Mutations in a minibinder against a Chloroflexota DUF192 domain-containing protein

The starting design was an 86-residue minibinder that lay with its second and third helices against the target, a DUF192 domain-containing protein from Chloroflexota. Nothing here was measured; every structure and outcome is a computed prediction.

Target sequence: MMKRVLVGNSSRPGRALIQAKFCRSFFCQLRGLTFRRSLPEDEGLLLVQRGDSKIDSSIHMLFVWIPLGVVWINSRNEVVDTRLALPWRPVYVPRQPAKYVLEIHPSRLVEFCKGDRVSIDEARLV

Starting binder sequence: NVFDIARRYADELLKLKATGKPESEPQEQSIFMDYKREIIDYVNSKMSGLSKKKRIFIIALFLNTMKAFSYELFKPEDDALADKEN

Predicted structure:
Amino acid sequence: MMKRVLVGNSSRPGRALIQAKFCRSFFCQLRGLTFRRSLPEDEGLLLVQRGDSKIDSSIHMLFVWIPLGVVWINSRNEVVDTRLALPWRPVYVPRQPAKYVLEIHPSRLVEFCKGDRVSIDEARLV
Amino acid sequence: NVFDIARRYADELLKLKATGKPESEPQEQSIFMDYKREIIDYVNSKMSGLSKKKRIFIIALFLNTMKAFSYELFKPEDDALADKEN
């Protein structure tokens, strides 16, 4: 069963939350969004590392067919970097250590800026 | 060199796949973590003349390439379900 979380920008409230797959396991992180043809604007993937790291939070776009908005978030839930990741690029390394990597539709990327505070809450039947 | 470490990682994964064992994620992860440590140690000790930024980039490049290889080798049935999400 794949866990989902709701991700929002607490520094810029009022936008629809992003329902992201909570991706902590080894296989989930290997799969990522490989071979995806599209990603809905209200959905995403949240890669979760053990702690703040540039290496562990780096990503690749090999076998990823669509561009992605990428938001790096540290263990204090602060945005430390953002990038538009292009298909087939071998690696993106964040400028600052991060624990979370949020992968979203490119149109939502502008909603996150370095220094913004992010909310990450478990998605539940409510 | 770093390429030789990555090649040995690939060889180890090919051996694991050849065993035909189901549910190999713990072994795949353990092997990845061992070679991750070896890559990091090698780059930091043998390429210490490069800046920290360059060493991080090289480590990240090799680790991410190794991850892509691992997924291709062990992916279940094309992952067509993820590709068919509308």

On binder helix 2, Glu25, Gln29 and Phe32 gathered around target Phe26, while Lys36 formed a salt bridge with target Asp56. Helix 3 began with hydrophobic side chains resting on target Lys54, Ile55, Pro90 and Val91. Near its middle, binder Asn64 hydrogen-bonded to target Ser58 and the backbone of target His60. Farther along, binder Tyr71 lay against target Leu30, Arg31 and Thr34, and binder Asp79 paired with the same arginine. Each trial mutated the working design, meaning the best binder up to that point, and was compared with it.

Trial 1. The mutations p.Asn64Tyr and p.Lys67Ala together gave far lower predicted affinity. Binder Asn64 had hydrogen-bonded to target Ser58 and His60, and binder Lys67 had rested on target Leu30. The variant could not be placed reliably. A bulky ring may not have fitted the polar site, and alanine offered less reach toward the leucine, but the two effects were not separated.

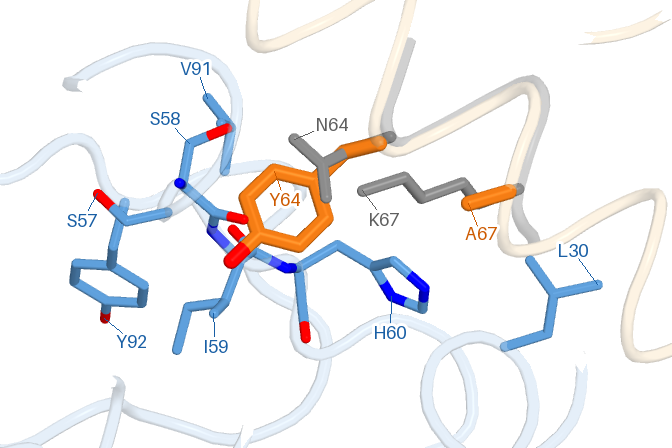
Mutations p.Asn64Tyr and p.Lys67Ala overlaid on the earlier pose, with old side chains gray, new ones orange and target residues, including Leu30, Ser58 and His60, blue. These views use one predicted model apiece and draw its polar contacts as dashes; the discussion ignores those that don't recur across predictions.

Trial 2. Predicted affinity was much lower with p.Ile56Lys and p.Phe57Trp. The original isoleucine had lain against target Lys54 and the phenylalanine against target Val91. No dependable pose emerged, so repulsion between the two lysines and crowding by the larger indole remained only possible explanations.

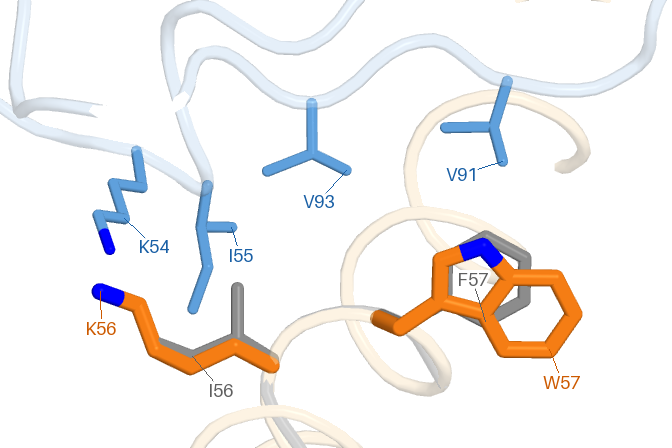
Mutations p.Ile56Lys and p.Phe57Trp overlaid on the earlier pose, near target Lys54, Ile55, Val91 and Val93.

Trial 3. Combining p.Asn64Leu with p.Glu85Trp lowered predicted affinity sharply, and the binder's position became uncertain. Leucine is close to asparagine in size, but its side chain cannot hydrogen-bond to target Ser58 or His60. Binder Glu85, in the terminal loop, had made no consistent contact, which left position 64 the likelier, though unproven, cause.

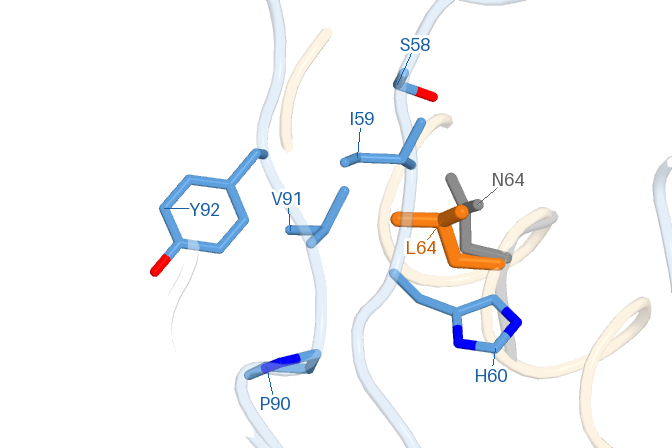
Mutation p.Asn64Leu overlaid on the earlier pose, beside target Ser58, Ile59 and His60.

Trial 4. The single mutation p.Glu28Leu left predicted affinity about the same. Binder Glu28 had only grazed target Phe26 and Phe27, whereas leucine settled against the latter ring, as did binder Glu23. The added packing brought no clear benefit, and the starting sequence remained the working design.

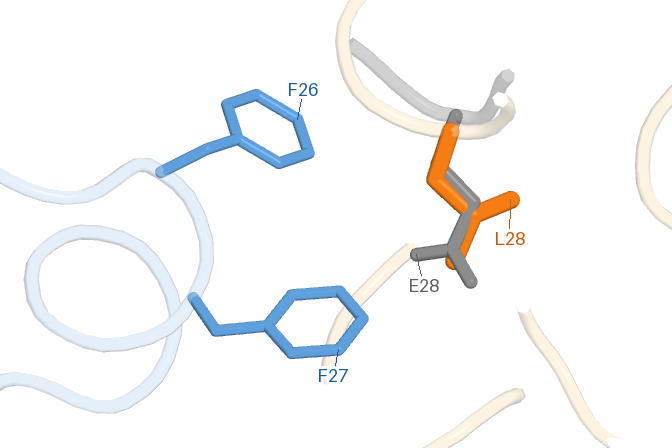
Mutation p.Glu28Leu beside target Phe26 and Phe27.

Trial 5. With p.Glu25Gln and p.Glu85Asn, predicted affinity was far lower. Binder Glu25 had lain against target Phe26 and Phe27 and hydrogen-bonded to their backbone, while binder Glu85 had lacked a regular partner. A carboxylate suits the exposed backbone NH groups at the start of a helix, and neutral glutamine may have served less well there. The variant gave no trustworthy pose in which to check this.

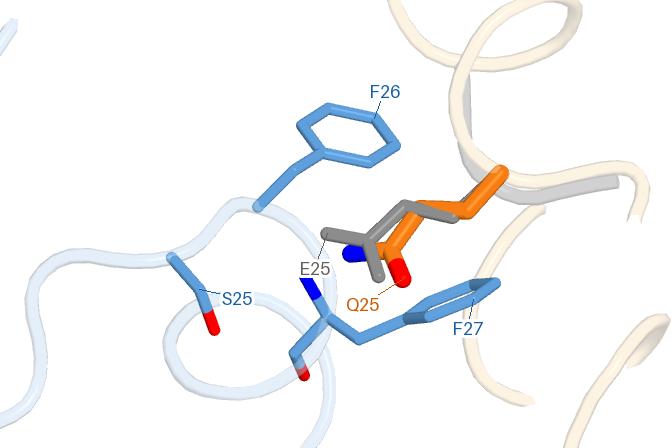
Mutation p.Glu25Gln overlaid on the earlier pose, at target Ser25, Phe26 and Phe27.

Trial 6. Predicted affinity was higher with p.Asp78Ile. The aspartate, late in binder helix 3, had made no lasting contact, but isoleucine nestled against target Phe27 and Leu30. Binder Tyr71 and Lys75 also gained contact with target Phe35. A branched hydrocarbon probably suited this nonpolar patch better than a charged group, and the mutation entered the working design.

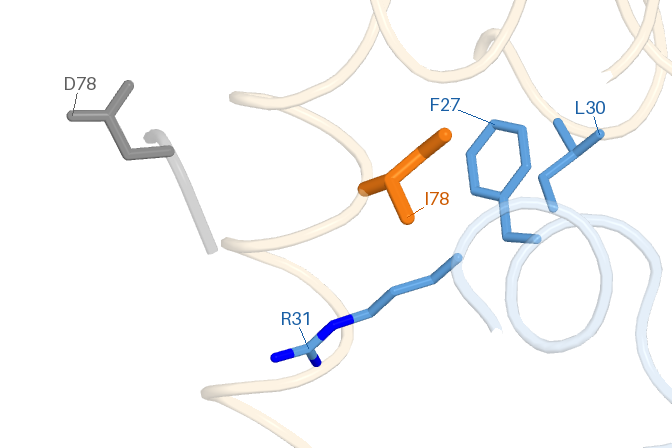
Mutation p.Asp78Ile near target Phe27, Leu30 and Arg31, with the old binder overlaid on the new pose.

Trial 7. The pair p.Lys36His and p.Ile78Tyr made predicted affinity much lower. At binder position 36, the salt bridge to target Asp56 became a hydrogen bond. Tyrosine still reached target Phe27 and Leu30, but packing was lost between binder Glu25 and target Phe26 and between binder Tyr71 and target Thr34. Weaker charge pairing, displacement by the large ring, or both could have been responsible.

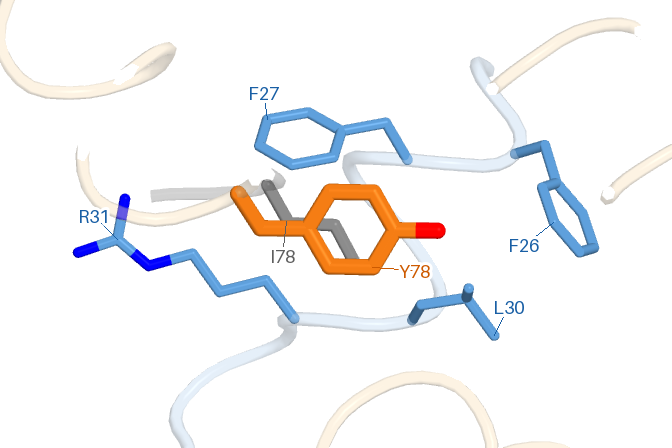
Mutation p.Ile78Tyr among target Phe26, Phe27, Leu30 and Arg31.

Trial 8. Far lower predicted affinity followed p.Asn64Asp and p.Lys67Arg. Arginine kept the contact with target Leu30. Aspartate still hydrogen-bonded to target Ser58 and touched target His60, but lost the bond to that histidine's backbone and the packing against target Ile59. These changes suggested a cost for replacing a neutral amide with a charged group that cannot donate a hydrogen bond.

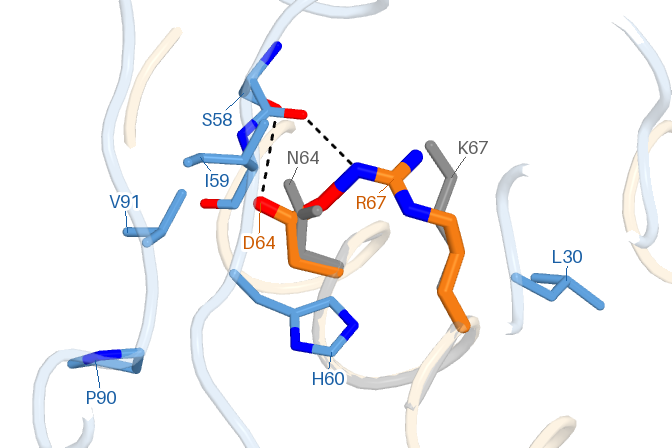
Mutations p.Asn64Asp and p.Lys67Arg with target Leu30, Ser58, Ile59 and His60.

Trial 9. A variant carrying p.Gln29Asp and p.Glu85Phe had much lower predicted affinity and no well-defined placement. Binder Gln29 had leaned on target Phe26, a contact that a short, charged aspartate might make poorly. In the working design, binder Glu85 had a main-chain hydrogen bond to the backbone of target Met2. Such a bond needs no particular side chain, so the part played by phenylalanine was unclear.

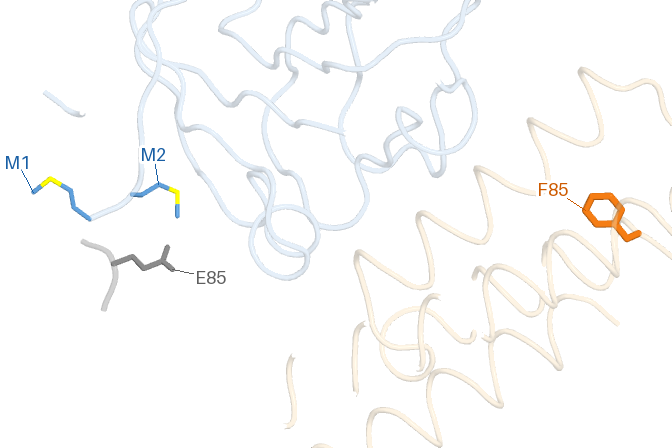
Mutation p.Glu85Phe overlaid on the earlier pose, near target Met1 and Met2.

Trial 10. Introducing p.Ile78Pro and p.Ala82Ile lowered predicted affinity greatly. Binder Ile78 had covered target Phe27 and Leu30, and binder Ala82, in the following loop, had touched target Arg31. The complex could not be modelled with confidence. Proline may have distorted the end of helix 3, or the larger residue at position 82 may have lacked room.

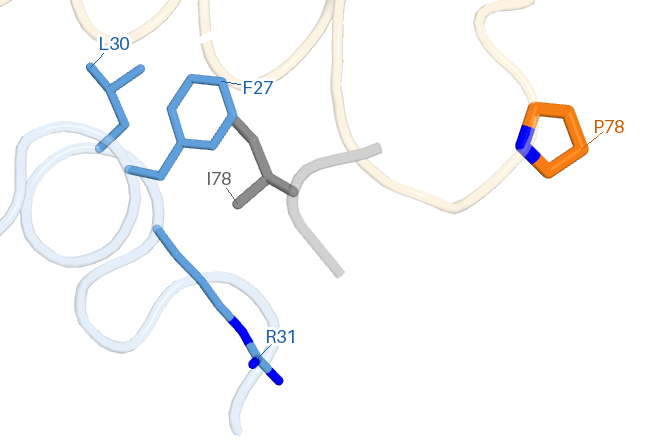
Mutation p.Ile78Pro overlaid on the earlier pose, beside target Phe27, Leu30 and Arg31.

Trial 11. Predicted affinity was far lower for p.Phe32Glu with p.Asn64His, and no reliable pose was found. The first mutation put a charge where an aromatic ring had met target Phe26. The second put a larger imidazole in place of the amide that had bonded to target Ser58 and His60. Either could plausibly have upset the interface.

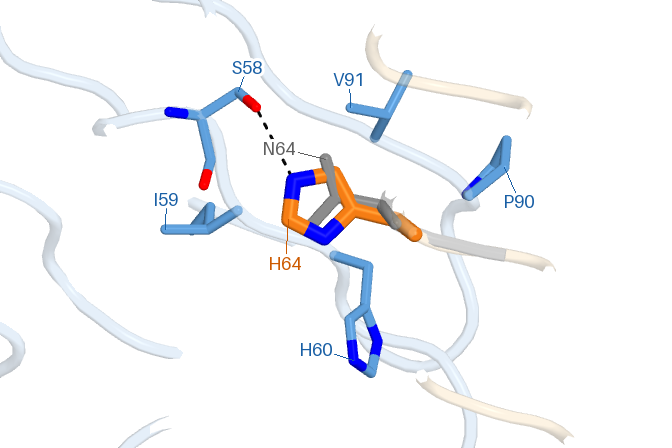
Mutation p.Asn64His near target Ser58, Ile59 and His60.

Trial 12. Together, p.Phe32Ile and p.Glu85Trp gave much lower predicted affinity. Isoleucine still met target Phe26, but binder Glu25 no longer packed against that residue. Binder position 85 lost its backbone bond to target Met2, and the tryptophan only brushed target Met2 and Ser25. A new contact between binder Asn64 and target Val91 evidently did not compensate, and the loss could not be assigned to one mutation.

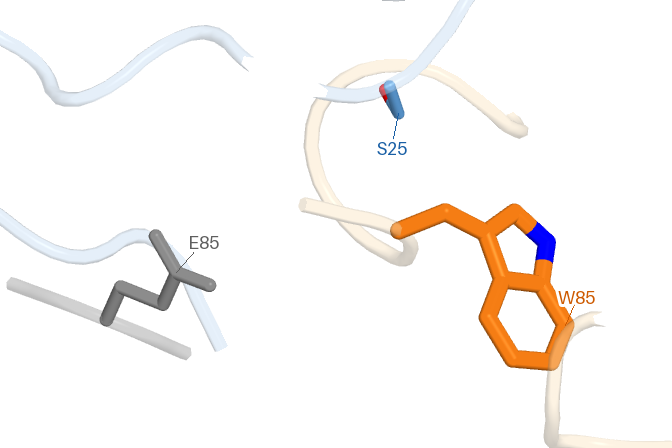
Mutation p.Glu85Trp near target Ser25, with the old binder overlaid on the new pose.

Trial 13. The mutations p.Glu23Val and p.Lys53Asp gave higher predicted affinity. Neither original residue had engaged the target consistently, nor did the new valine in its loop. Binder Asp53, early in helix 3, formed a salt bridge with target Lys54. Binder Glu25 also gained a hydrogen bond to target Ser25, and binder Asp83 a salt bridge to target Lys21. The charge reversal offered the most direct explanation, although it was not tested alone. Both mutations were carried forward.

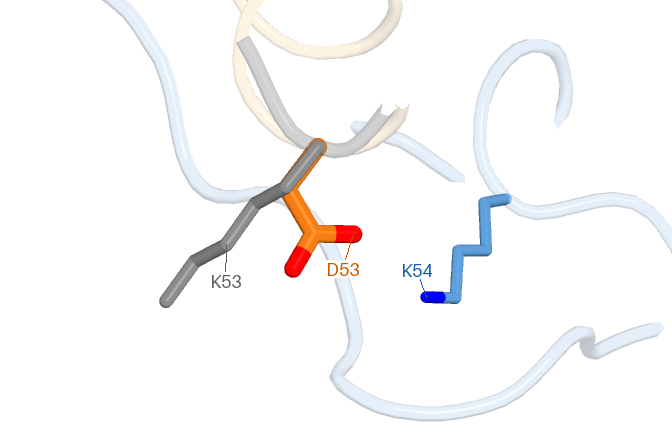
Mutation p.Lys53Asp beside target Lys54.

Trial 14. With p.Ala60Gln and p.Tyr71Thr, predicted affinity was far lower and the binding mode was unresolved. Binder Ala60 had sat just within reach of target Ser58, Val91 and Val93, perhaps leaving little space for glutamine. Binder Tyr71 had spanned target Leu30, Arg31, Thr34 and Phe35, a surface that threonine was probably too small to cover.

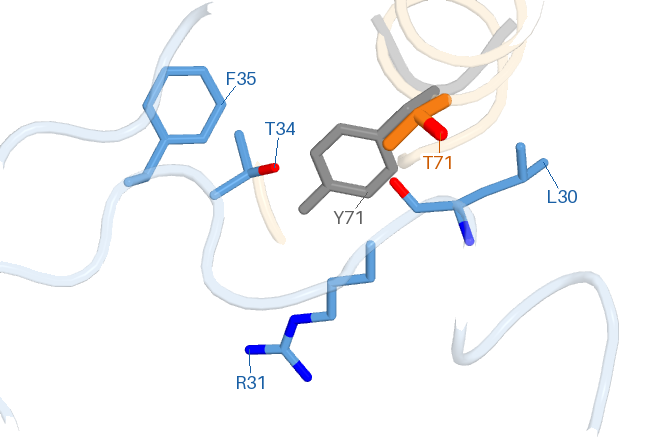
Mutation p.Tyr71Thr overlaid on the earlier pose, against target Leu30, Arg31, Thr34 and Phe35.

Trial 15. Predicted affinity was higher when p.Glu28Leu was combined with p.Glu72Val. Leucine lay against target Phe26 and Phe27, as the glutamate by then did. Binder Glu72 had only skimmed target Phe35 and Phe63, whereas valine packed against the latter. Binder Glu25 lost its hydrogen bond to target Ser25. Since p.Glu28Leu alone had been neutral in trial 4, the valine's hydrophobic contact was the likelier source of the gain, although the backgrounds differed. Both mutations joined the working design.

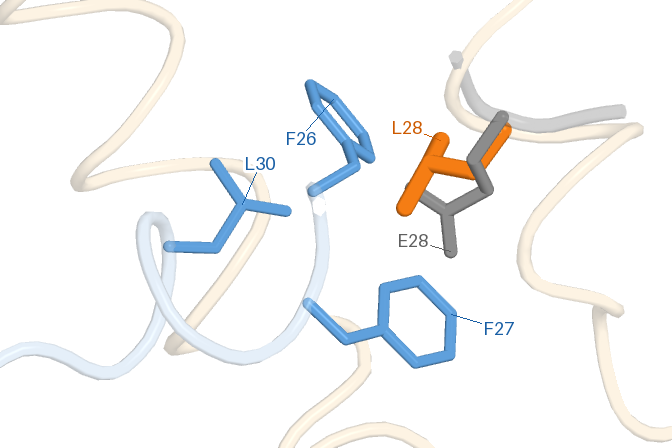
Mutation p.Glu28Leu with target Phe26, Phe27 and Leu30.

Trial 16. Predicted affinity was essentially unchanged by p.Ala68Ser. Like alanine, serine at this helix 3 position fitted against target His60 and Leu62. Its hydroxyl appeared to be tolerated but added no hydrogen bond to the target, and the working design kept alanine.

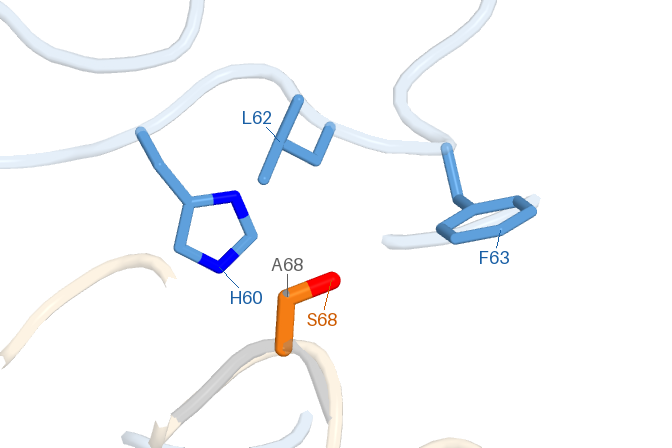
Mutation p.Ala68Ser beside target His60, Leu62 and Phe63.

Trial 17. On its own, p.Asn64Gln made little difference to predicted affinity. Glutamine hydrogen-bonded to the backbone of target Ser58 and His60 and preserved the packing against target Ile59 and His60, while binder Asp83 lost a backbone bond to target Met2. Unlike tyrosine, leucine, aspartate and histidine, glutamine retained the side-chain amide, suggesting that this group mattered more than exact length. The mutation was not adopted.

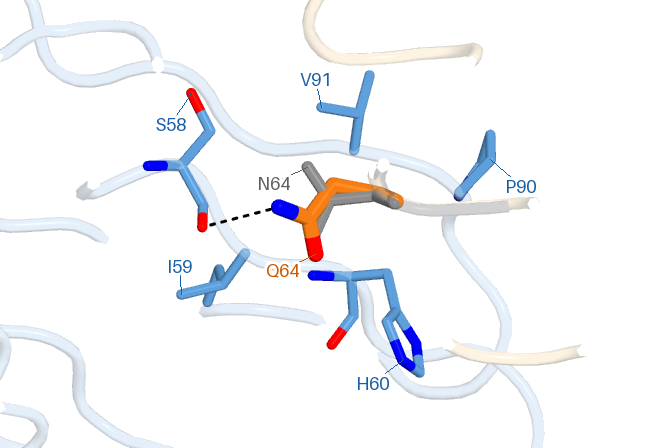
Mutation p.Asn64Gln at target Ser58, Ile59 and His60.

Trial 18. The mutation p.Phe57Tyr gave about the same predicted affinity. Either ring rested on target Val91, and the added hydroxyl found no partner on the target. Phenylalanine stayed in the working design.

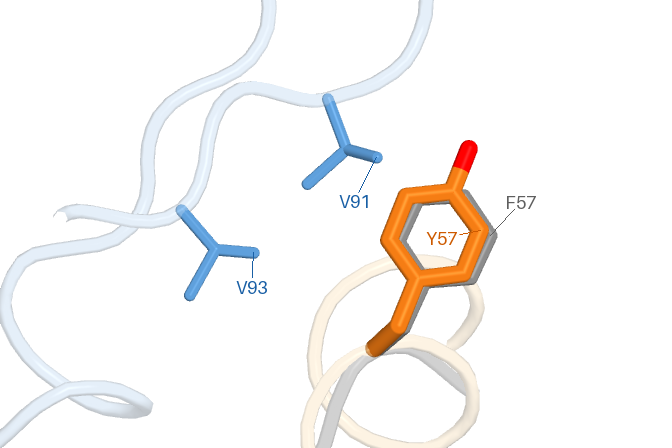
Mutation p.Phe57Tyr near target Val91 and Val93.

Trial 19. Predicted affinity held roughly level with p.Lys67Arg and p.Glu85Ala, and neither was kept. Arginine lay on target Leu30 as lysine had, while alanine gave up the contact that binder Glu85 had by then made with target Lys3. The apparent tolerance of arginine pointed further toward p.Asn64Asp as the main liability in trial 8.

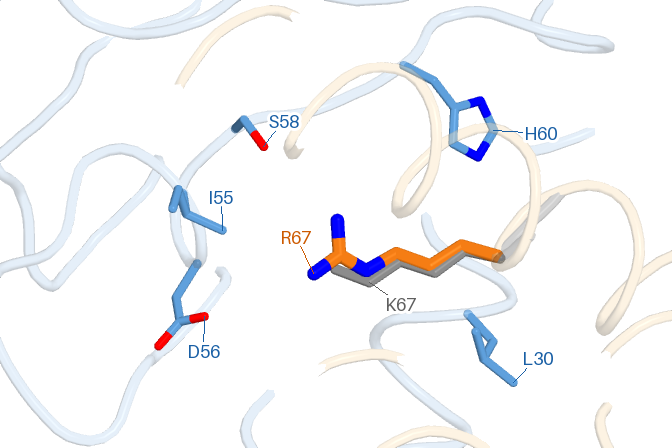
Mutation p.Lys67Arg with target Leu30, Ile55, Asp56, Ser58 and His60.

The best design overall came from trial 15 and carried p.Glu23Val, p.Glu28Leu, p.Lys53Asp, p.Glu72Val and p.Asp78Ile. Its predicted affinity was far higher than that of the starting design, and its interface was modelled with confidence.

Final binder sequence: NVFDIARRYADELLKLKATGKPVSEPQLQSIFMDYKREIIDYVNSKMSGLSKDKRIFIIALFLNTMKAFSYVLFKPEIDALADKEN

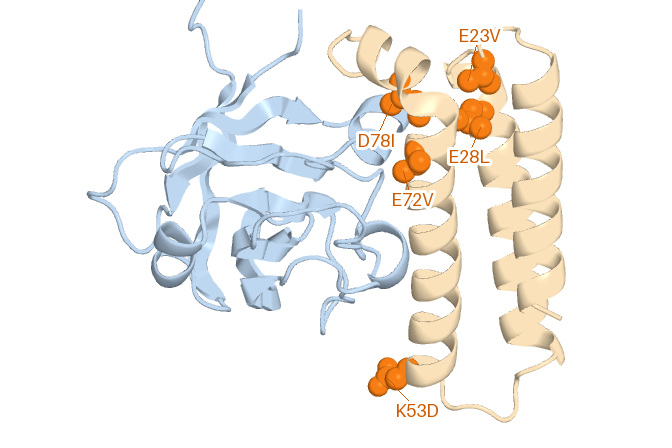
The whole final complex, with the target pale blue, the binder pale orange and side chains that differ from the start shown as orange spheres.

The predictions favored a binder that covered the target's exposed nonpolar side chains while keeping a few specific polar contacts. Around target Phe26, Phe27 and Leu30, this meant a branched hydrophobic residue at binder position 78, the only gain traced to a single mutation, alongside binder Gln29, Phe32 and the broad ring of Tyr71. Valine at binder position 72 appeared to suit target Phe63, and either phenylalanine or tyrosine served at position 57 against target Val91. Binder position 68 accepted a small alanine or serine, and position 67 a long lysine or arginine.

Among polar groups, the predictions favored an amide at binder position 64 for target Ser58 and His60, and a carboxylate at position 25 for the backbone of target Phe26 and Phe27. They also favored complementary charges, with binder Lys36 facing target Asp56 and binder Asp53 facing target Lys54. The changes to avoid were inferred only from paired mutations: removing those polar groups, placing a positive charge beside target Lys54, replacing the rings at binder positions 32 and 71, enlarging binder Ala60, and putting proline or tyrosine at binder position 78.